Engineer: The target is the mRNA interferase MazF from Bacillota: MKSKNYYKEYKRGQVVYVDFGWKPNGVQGFIRPAVVVSADASNHCRAPQVTVCPLSSKLKDIKVHVKINPLDVNGLHLHKISDFMPEDMQTVSKSAIRGHIGYITVASNVMEEIDKSLITQLSLWETAKKLVREELLHGESKEEKIC

The starting nanobody, numbered sequentially like the target, is: QVQLVESGGGLVQAGGSLRLSCAVSGRTLDDFYVGWFRQAPGKEREFVAGIIVIIDATYVADSAKGRFTISRDNAKNSVYLQMDSLKPEDTALYYCAARDKDDDFSYGDEGDVEYWGQGTQVTVSS

Structure prediction before any mutation:
């Protein structure tokens, strides 16, 4: 199918400001920094949405949270340590993205910790182990690139 | 210590213009979301305009859209509110407000403000 609508591309691990609309208490204009967690194949130029997880500098001792240090983000830097919060995962319109901050650096293990956090949050550890065992016996699958 | 100092208030006739300034000291302007709130006598303080400085993202309250413009000048570590087509109902004490950009916030929620200026009076005569 040929679509005439093109949207900005976003990459997994990109950090952006997102306008989530309303706070739970009804206050308008709720802005959060967030990490894009959807696959690059899903973030392509014809897709109007991305899936993100917000960051908060109100640090909590919650097992699935991942600490993001300022040096873990390349580009416009954060200056506070933040919690990555997989329990607040949301799919948002690309029009809700108000600006680019940077990218989680490939030199750190932060994206790996984020991946573990997502697997834990979604209760996927046993499925992931099963799929790895099957792949070692049977081989790998293909991914398709849309853009 | 972070401090906000407003200036530029005064008396102006309806239809006139003023430019308010908010000078930020203690930290670089790029660290902040900076906003303007106003409070008329006997009324609650309300959001006017705001800017996430480092990405130049601006927000303007509906009552001020098309008339007020928020901007920044990093060389002077300052944020400006240009107010055009002023009306008597714009008469209020105008406050500069700031908070750190690295956390969630609602741009119109005074409960999210970390630093306040002293306020500058704007009076618009008929």
């Amino acid at each position: 199918m040929k679509s005439k609508n093109y949207y900005k591309e976003y990459k997994r691990g990109q950090v952006v400001y997102v306008d989530f609309g309303w706070k739970p208490n009804g206050v308008q204009g709720f802005i959060r920094p967030a990490v894009v967690v959807s696959a690059d194949a899903s973030n392509h130029c014809r897709a109007p949405q991305v899936t993100v997880c917000p960051l908060s500098s109100k640090l909590k001792d919650i097992k699935v949270h991942v600490k993001i240090n300022p040096l873990d983000v390349n580009g416009l830097h954060l200056h506070k340590i933040s919690d990555f919060m997989p329990e607040d995962m949301q799919t948002v319109s690309k029009s809700a993205i108000r600006g680019h901050i940077g990218y989680i650096t490939v030199a750190s293990n932060v994206m790996e910790e984020i991946d573990k956090s997502l697997i834990t949050q979604l209760s996927l550890w046993e499925t992931a182990k099963k799929l790895v065992r099957e792949e070692l016996l049977h081989g790998e699958s293909k991914e398709e690139k849309i853009c | 210590q972070v401090q906000l100092v407003e200036s530029g208030g005064g008396l102006v006739q309806a239809g006139g213009s003023l430019r308010l300034s908010c000078a930020v000291s203690g930290r670089t302007l790029d660290d902040f979301y900076v906003g303007w709130f106003r409070q008329a006598p006997g009324k609650e303080r309300e959001f006017v305009a705001g800017i996430i400085v480092i990405i130049d993202a601006t927000y303007v309250a509906d009552s001020a859209k098309g008339r007020f413009t928020i901007s920044r000048d990093n060389a002077k570590n300052s944020v400006y509110l240009q107010m055009d087509s002023l009306k008597p109902e714009d008469t209020a004490l105008y406050y500069c407000a700031a908070r750190d950009k690295d956390d969630d916030f609602s741009y119109g929620d005074e409960g999210d403000v970390e630093y306040w200026g002293q306020g500058t009076q704007v009076t618009v005569s008929s």

Analyst: All structures and effects here come from computation, and none is measured experimentally.

Engineer: What does the binder edit pair Y107L/D109S do?

Analyst: It is predicted to weaken binding, so the start remains the baseline. In CDR3, Leu107 still touches target Gly29 but lacks tyrosine's backbone hydrogen bond to it. Ser109 gives up aspartate's salt bridge to target Lys23 and its contact with Val27. Either loss could matter.

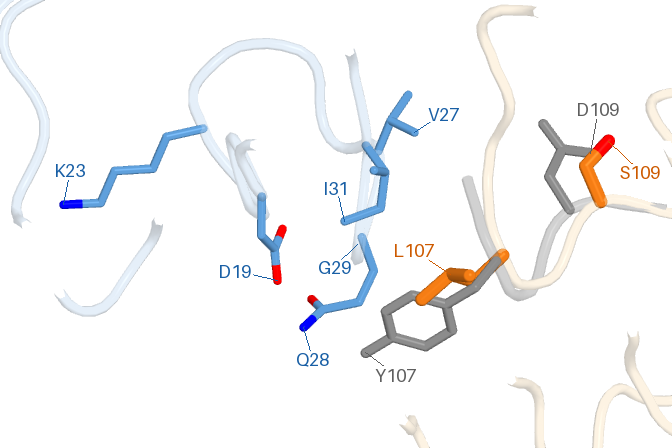
Y107L/D109S near target Lys23, Val27 and Gly29, with old side chains gray, new ones orange and target residues blue. The close-ups each come from a single predicted structure, whose polar contacts are dashed; a bond that most other predictions lack is treated as absent in the text.

Engineer: How about D100E/D102N/Y107R?

Analyst: Predicted binding weakens sharply. In the baseline, binder Asp100 and Asp102 hydrogen-bond to the target's His79–Lys80 loop. Lengthening one and neutralizing the other may disturb that fit, but the candidate has no reliable modelled position, and Y107R could contribute.

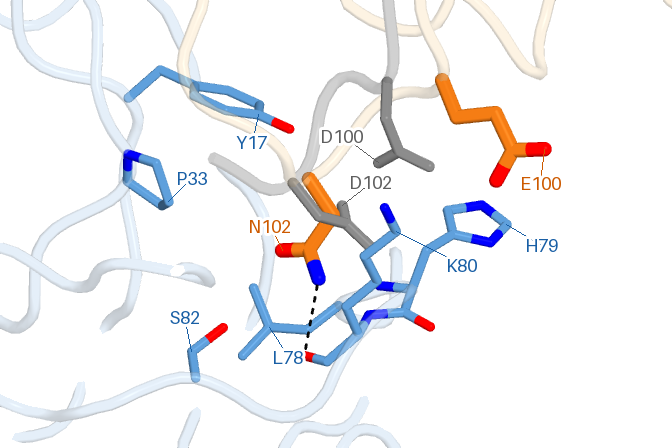
D102N and D100E beside target Leu78, His79 and Lys80.

Engineer: And I55M/D103Y?

Analyst: This is also predicted to weaken binding greatly, leaving the placement uncertain. Binder Ile55 rests against target Tyr17, while binder Asp103 hydrogen-bonds to target Ser57. A tyrosine ring may be too bulky for that polar site, though the methionine's effect can't be separated.

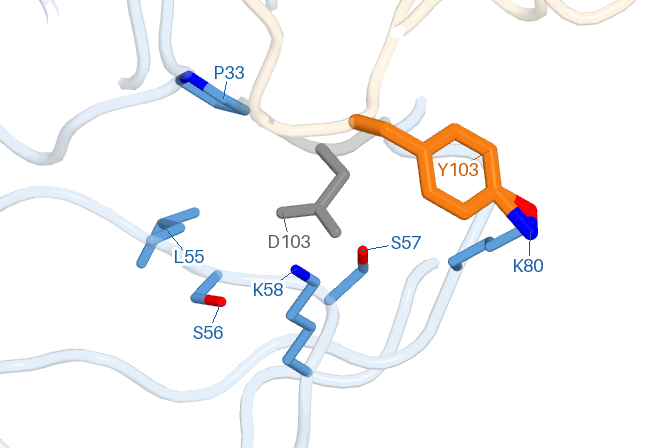
D103Y near target Ser56, Ser57 and Lys80.

Engineer: What happens with R27K/I55Y/D112Y?

Analyst: Binding is expected to be far weaker. The edits put three target contacts at risk: a hydrogen bond to His79, packing against Tyr17 and a salt bridge to Lys23, respectively. Without a dependable structure, the cause stays open.

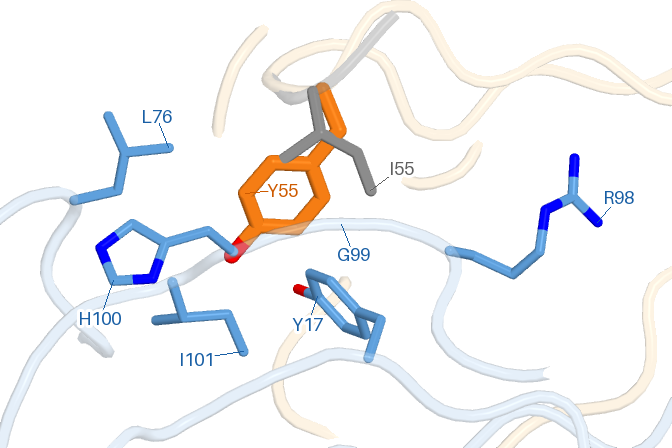
I55Y, laid onto the earlier design's pose, near target Tyr17 and Gly99.

Engineer: What about I55V/K101R/D104E?

Analyst: This candidate is predicted to strengthen binding and becomes the baseline. In CDR2, the smaller Val55 keeps target Tyr17 and adds Gly99. In CDR3, Arg101 hydrogen-bonds to target Tyr17, without lysine's bond to the His77 backbone. Binder Glu104 keeps the salt bridge to target Arg32 but loses the one to Lys58. Each edit preserves side-chain character, and the contacts don't clearly explain the gain.

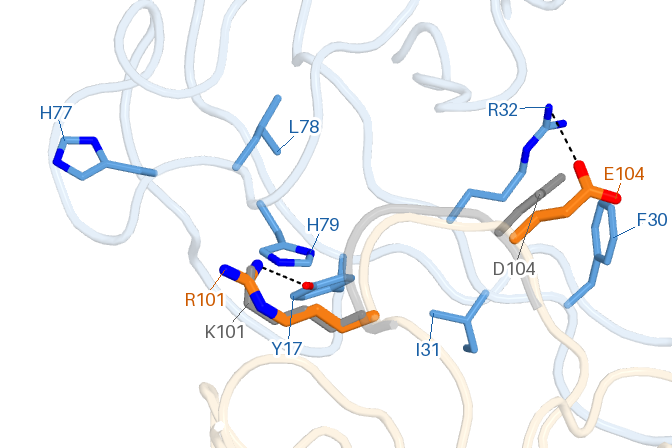
D104E and K101R near target Tyr17, Arg32 and His77.

Engineer: From there, what does A57Y/D102K/D103Q do?

Analyst: It is predicted to weaken binding severely, and no trustworthy complex emerges. Binder Asp102 hydrogen-bonds to the backbone of target His79 and Lys80, and binder Asp103 forms a salt bridge with Lys80 in this baseline. Removing both acids and adding a positive charge could repel that lysine.

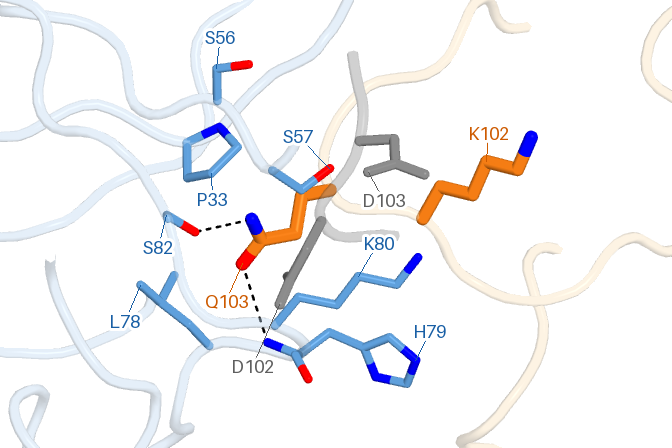
D103Q and D102K near target Ser57, His79 and Lys80.

Engineer: And D31T/I52V/Y59G?

Analyst: Modelled binding falls steeply, with no settled arrangement. In the baseline, binder Asp31 bonds to target His79, Ile52 meets target Tyr17, and Tyr59 covers target Ile31 and Arg98. Trimming or altering all three may remove too much support around CDR3.

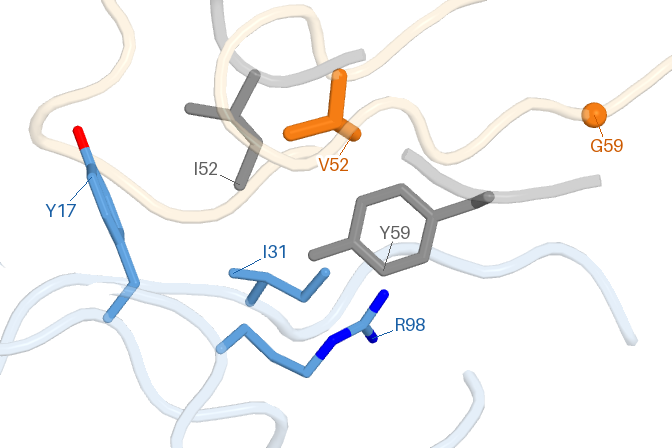
I52V and Y59G near target Tyr17, Ile31 and Arg98.

Engineer: How does R27S/A57F/D102Y fare?

Analyst: It is predicted to weaken binding. Binder Tyr102 keeps the bond to the target's His79 backbone but loses the one to Lys80, suggesting that a compact carboxylate suits this loop better. Binder Phe57 touches target Arg98, as alanine does, while binder Tyr59 loses that contact. Ser27 replaces an arginine that only grazes the target.

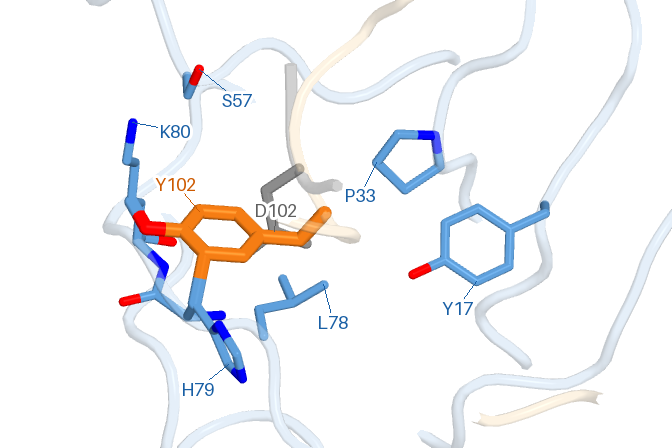
D102Y beside target Leu78, His79 and Lys80.

Engineer: What comes of T28S/I54V?

Analyst: Stronger binding is predicted, so both edits enter the baseline. Binder position 28 makes no lasting contact either way. Val54, one carbon smaller, keeps target Leu76 and adds Tyr17. Binder Tyr33 also settles against target Tyr17 and Ile31, while binder Phe105 loses its packing on Ile31. This rearrangement may underlie the gain.

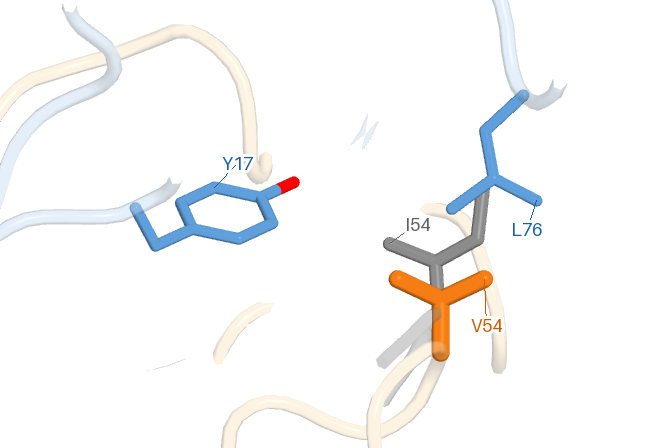
I54V beside target Tyr17 and Leu76.

Engineer: And Y33F/V54I/D56N?

Analyst: Predicted binding is about the same, and the baseline stays. Binder Phe33 and Ile54 both lose target Tyr17, and position 56 remains out of steady contact. Target Ile31 trades binder residue 33 for Phe105, which may compensate.

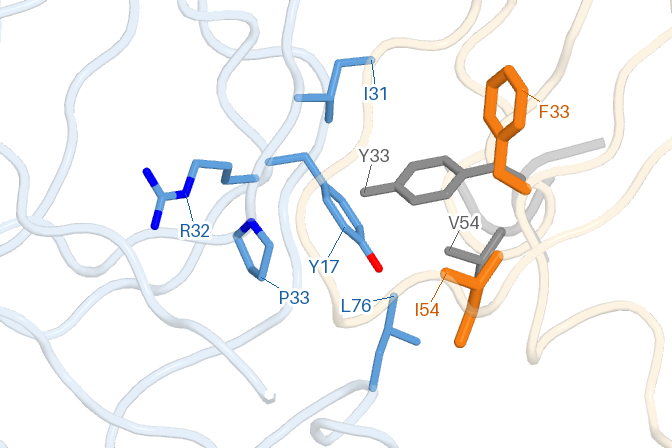
V54I and Y33F near target Tyr17, Ile31 and Leu76.

Engineer: What does Y33A/D103N change?

Analyst: Little in predicted binding, so neither edit is kept. Binder Ala33 loses the ring's packing as Phe105 again meets target Ile31. Binder Asn103 retains the hydrogen bond to target Ser57 without the Lys80 salt bridge, suggesting that charge is dispensable here.

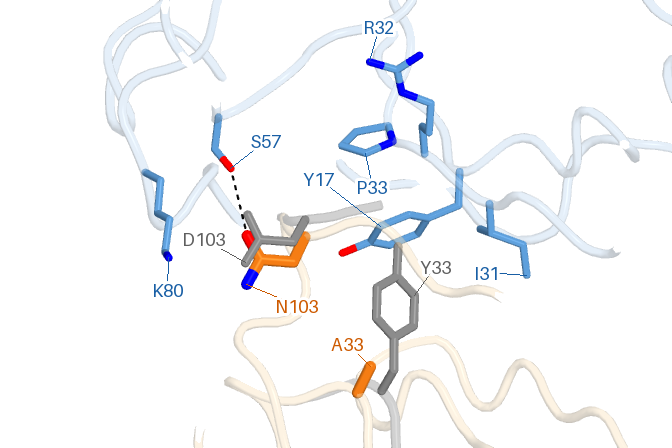
D103N and Y33A near target Tyr17, Ile31, Ser57 and Lys80.

Engineer: How about A57N/G111D?

Analyst: Computed binding holds level, leaving the baseline in place. The amide of binder Asn57 adds a hydrogen bond to the target's Arg98 backbone, while Asp111 finds no stable partner. Losing binder Tyr59's packing and Glu104's salt bridge to target Arg32 may offset the new bond.

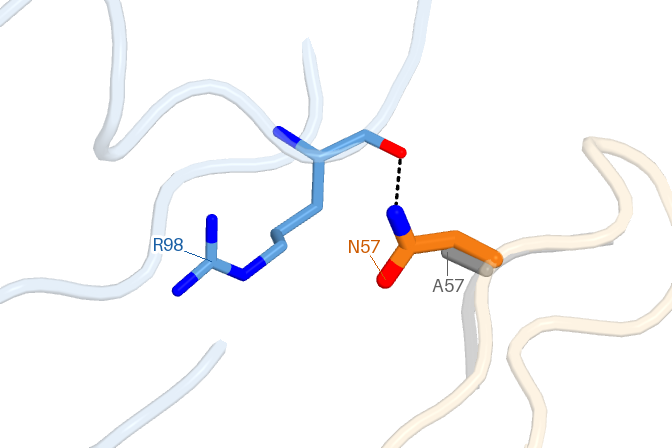
A57N beside target Arg98.

Engineer: What about I52W/R101G/D102N?

Analyst: A large loss of binding is predicted, with no credible placement. In this baseline, binder Arg101 hydrogen-bonds to target Tyr17, His79 and the His77 backbone. Glycine removes that side chain, Asn102 drops the neighbouring charge, and Trp52 may crowd target Tyr17. Any of these could be responsible.

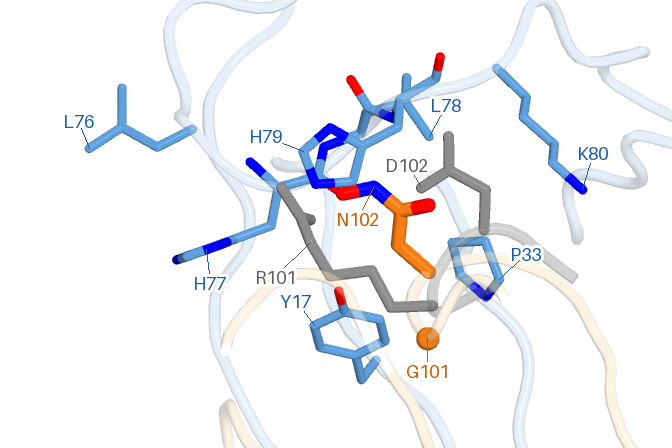
D102N and R101G near target Tyr17, His77, His79 and Lys80.

Engineer: And D103E/S106G?

Analyst: Binding is predicted to be essentially unchanged, so the baseline stands. The longer binder Glu103 keeps the salt bridge to target Lys80 but drops the Ser57 bond, and Gly106 only brushes target Lys23. New hydrogen bonds from binder Asp102 and Asp109, to target Tyr17 and Asn25 respectively, may balance this.

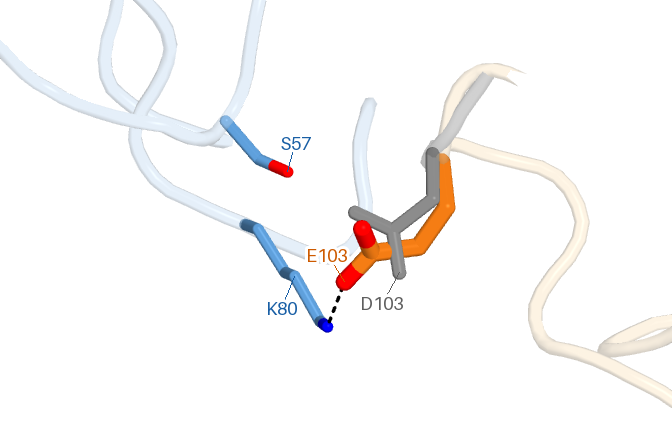
D103E near target Ser57 and Lys80.

Engineer: What does Y59D/Y107R/G108A do?

Analyst: It makes no appreciable difference to predicted binding and isn't carried forward. Binder Asp59 gives up tyrosine's packing on target Ile31 and Arg98. Binder Arg107 keeps target Gly29 and gains a salt bridge to Asp19, perhaps an even trade. Position 108 stays peripheral.

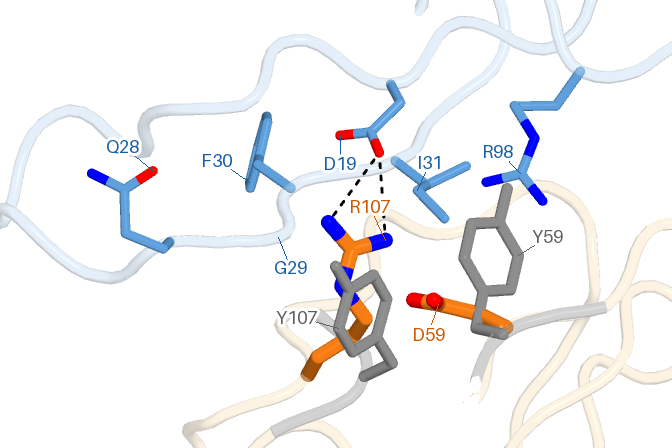
Y107R and Y59D near target Asp19, Gly29, Ile31 and Arg98.

Engineer: And V34I/A57N/D103N?

Analyst: These edits are predicted to strengthen binding and join the baseline. Binder Asn57 adds the bond to the target's Arg98 backbone, while Asn103 keeps target Ser57 and loses the Lys80 salt bridge. Binder Ile34, like valine, has no steady target contact, so any effect is probably indirect. Both asparagines also appear in neutral candidates, so no single edit earns the credit.

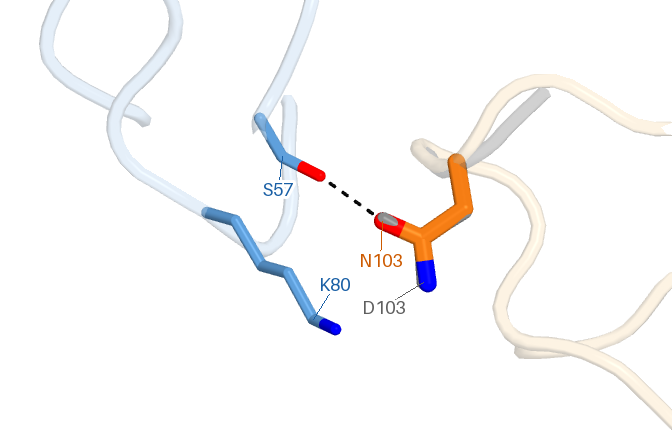
D103N near target Ser57 and Lys80.

Engineer: Which design is best overall?

Analyst: That last candidate, which carries T28S/V34I/I54V/I55V/A57N/K101R/D103N/D104E and is predicted to bind far more strongly than the start, with a confidently modelled interface: QVQLVESGGGLVQAGGSLRLSCAVSGRSLDDFYIGWFRQAPGKEREFVAGIIVVVDNTYVADSAKGRFTISRDNAKNSVYLQMDSLKPEDTALYYCAARDRDNEFSYGDEGDVEYWGQGTQVTVSS

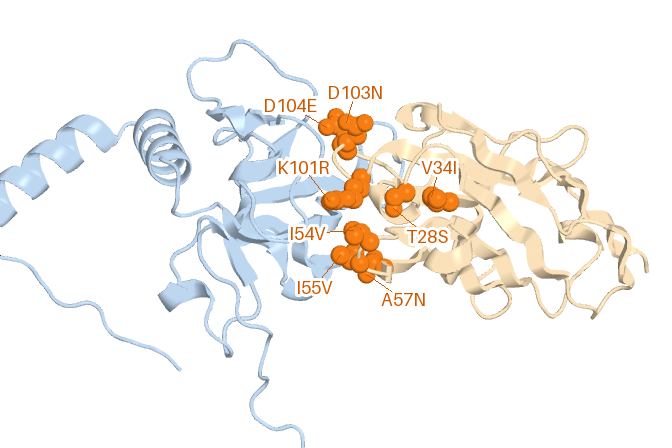
The final complex, with the target pale blue, the binder pale orange and side chains that differ from the start as orange spheres.

Engineer: So what does this target want from a binder?

Analyst: The predictions favor a largely acidic CDR3. Binder Asp100 and Asp102 hold the target's His79–Lys80 loop, Glu104 pairs with target Arg32 and Lys58, and Asp109 and Asp112 pair with target Lys23. Among these acids, Arg101 links target Tyr17 to the His79 loop, and Phe105 bonds backbone to backbone with target Ile31.

In CDR2, they favor modest aliphatic side chains at 52, 54 and 55 against target Tyr17 and Leu76, and accommodate an amide at 57 beside target Arg98. Binder position 103 accepts Asp, Asn or Glu, and the ring at 33 appears optional.

They argue against replacing binder Asp102, removing the acids facing target Lys23, or placing large aromatics at binder positions 52, 55 or 103. All these cautions are inferred from combined edits.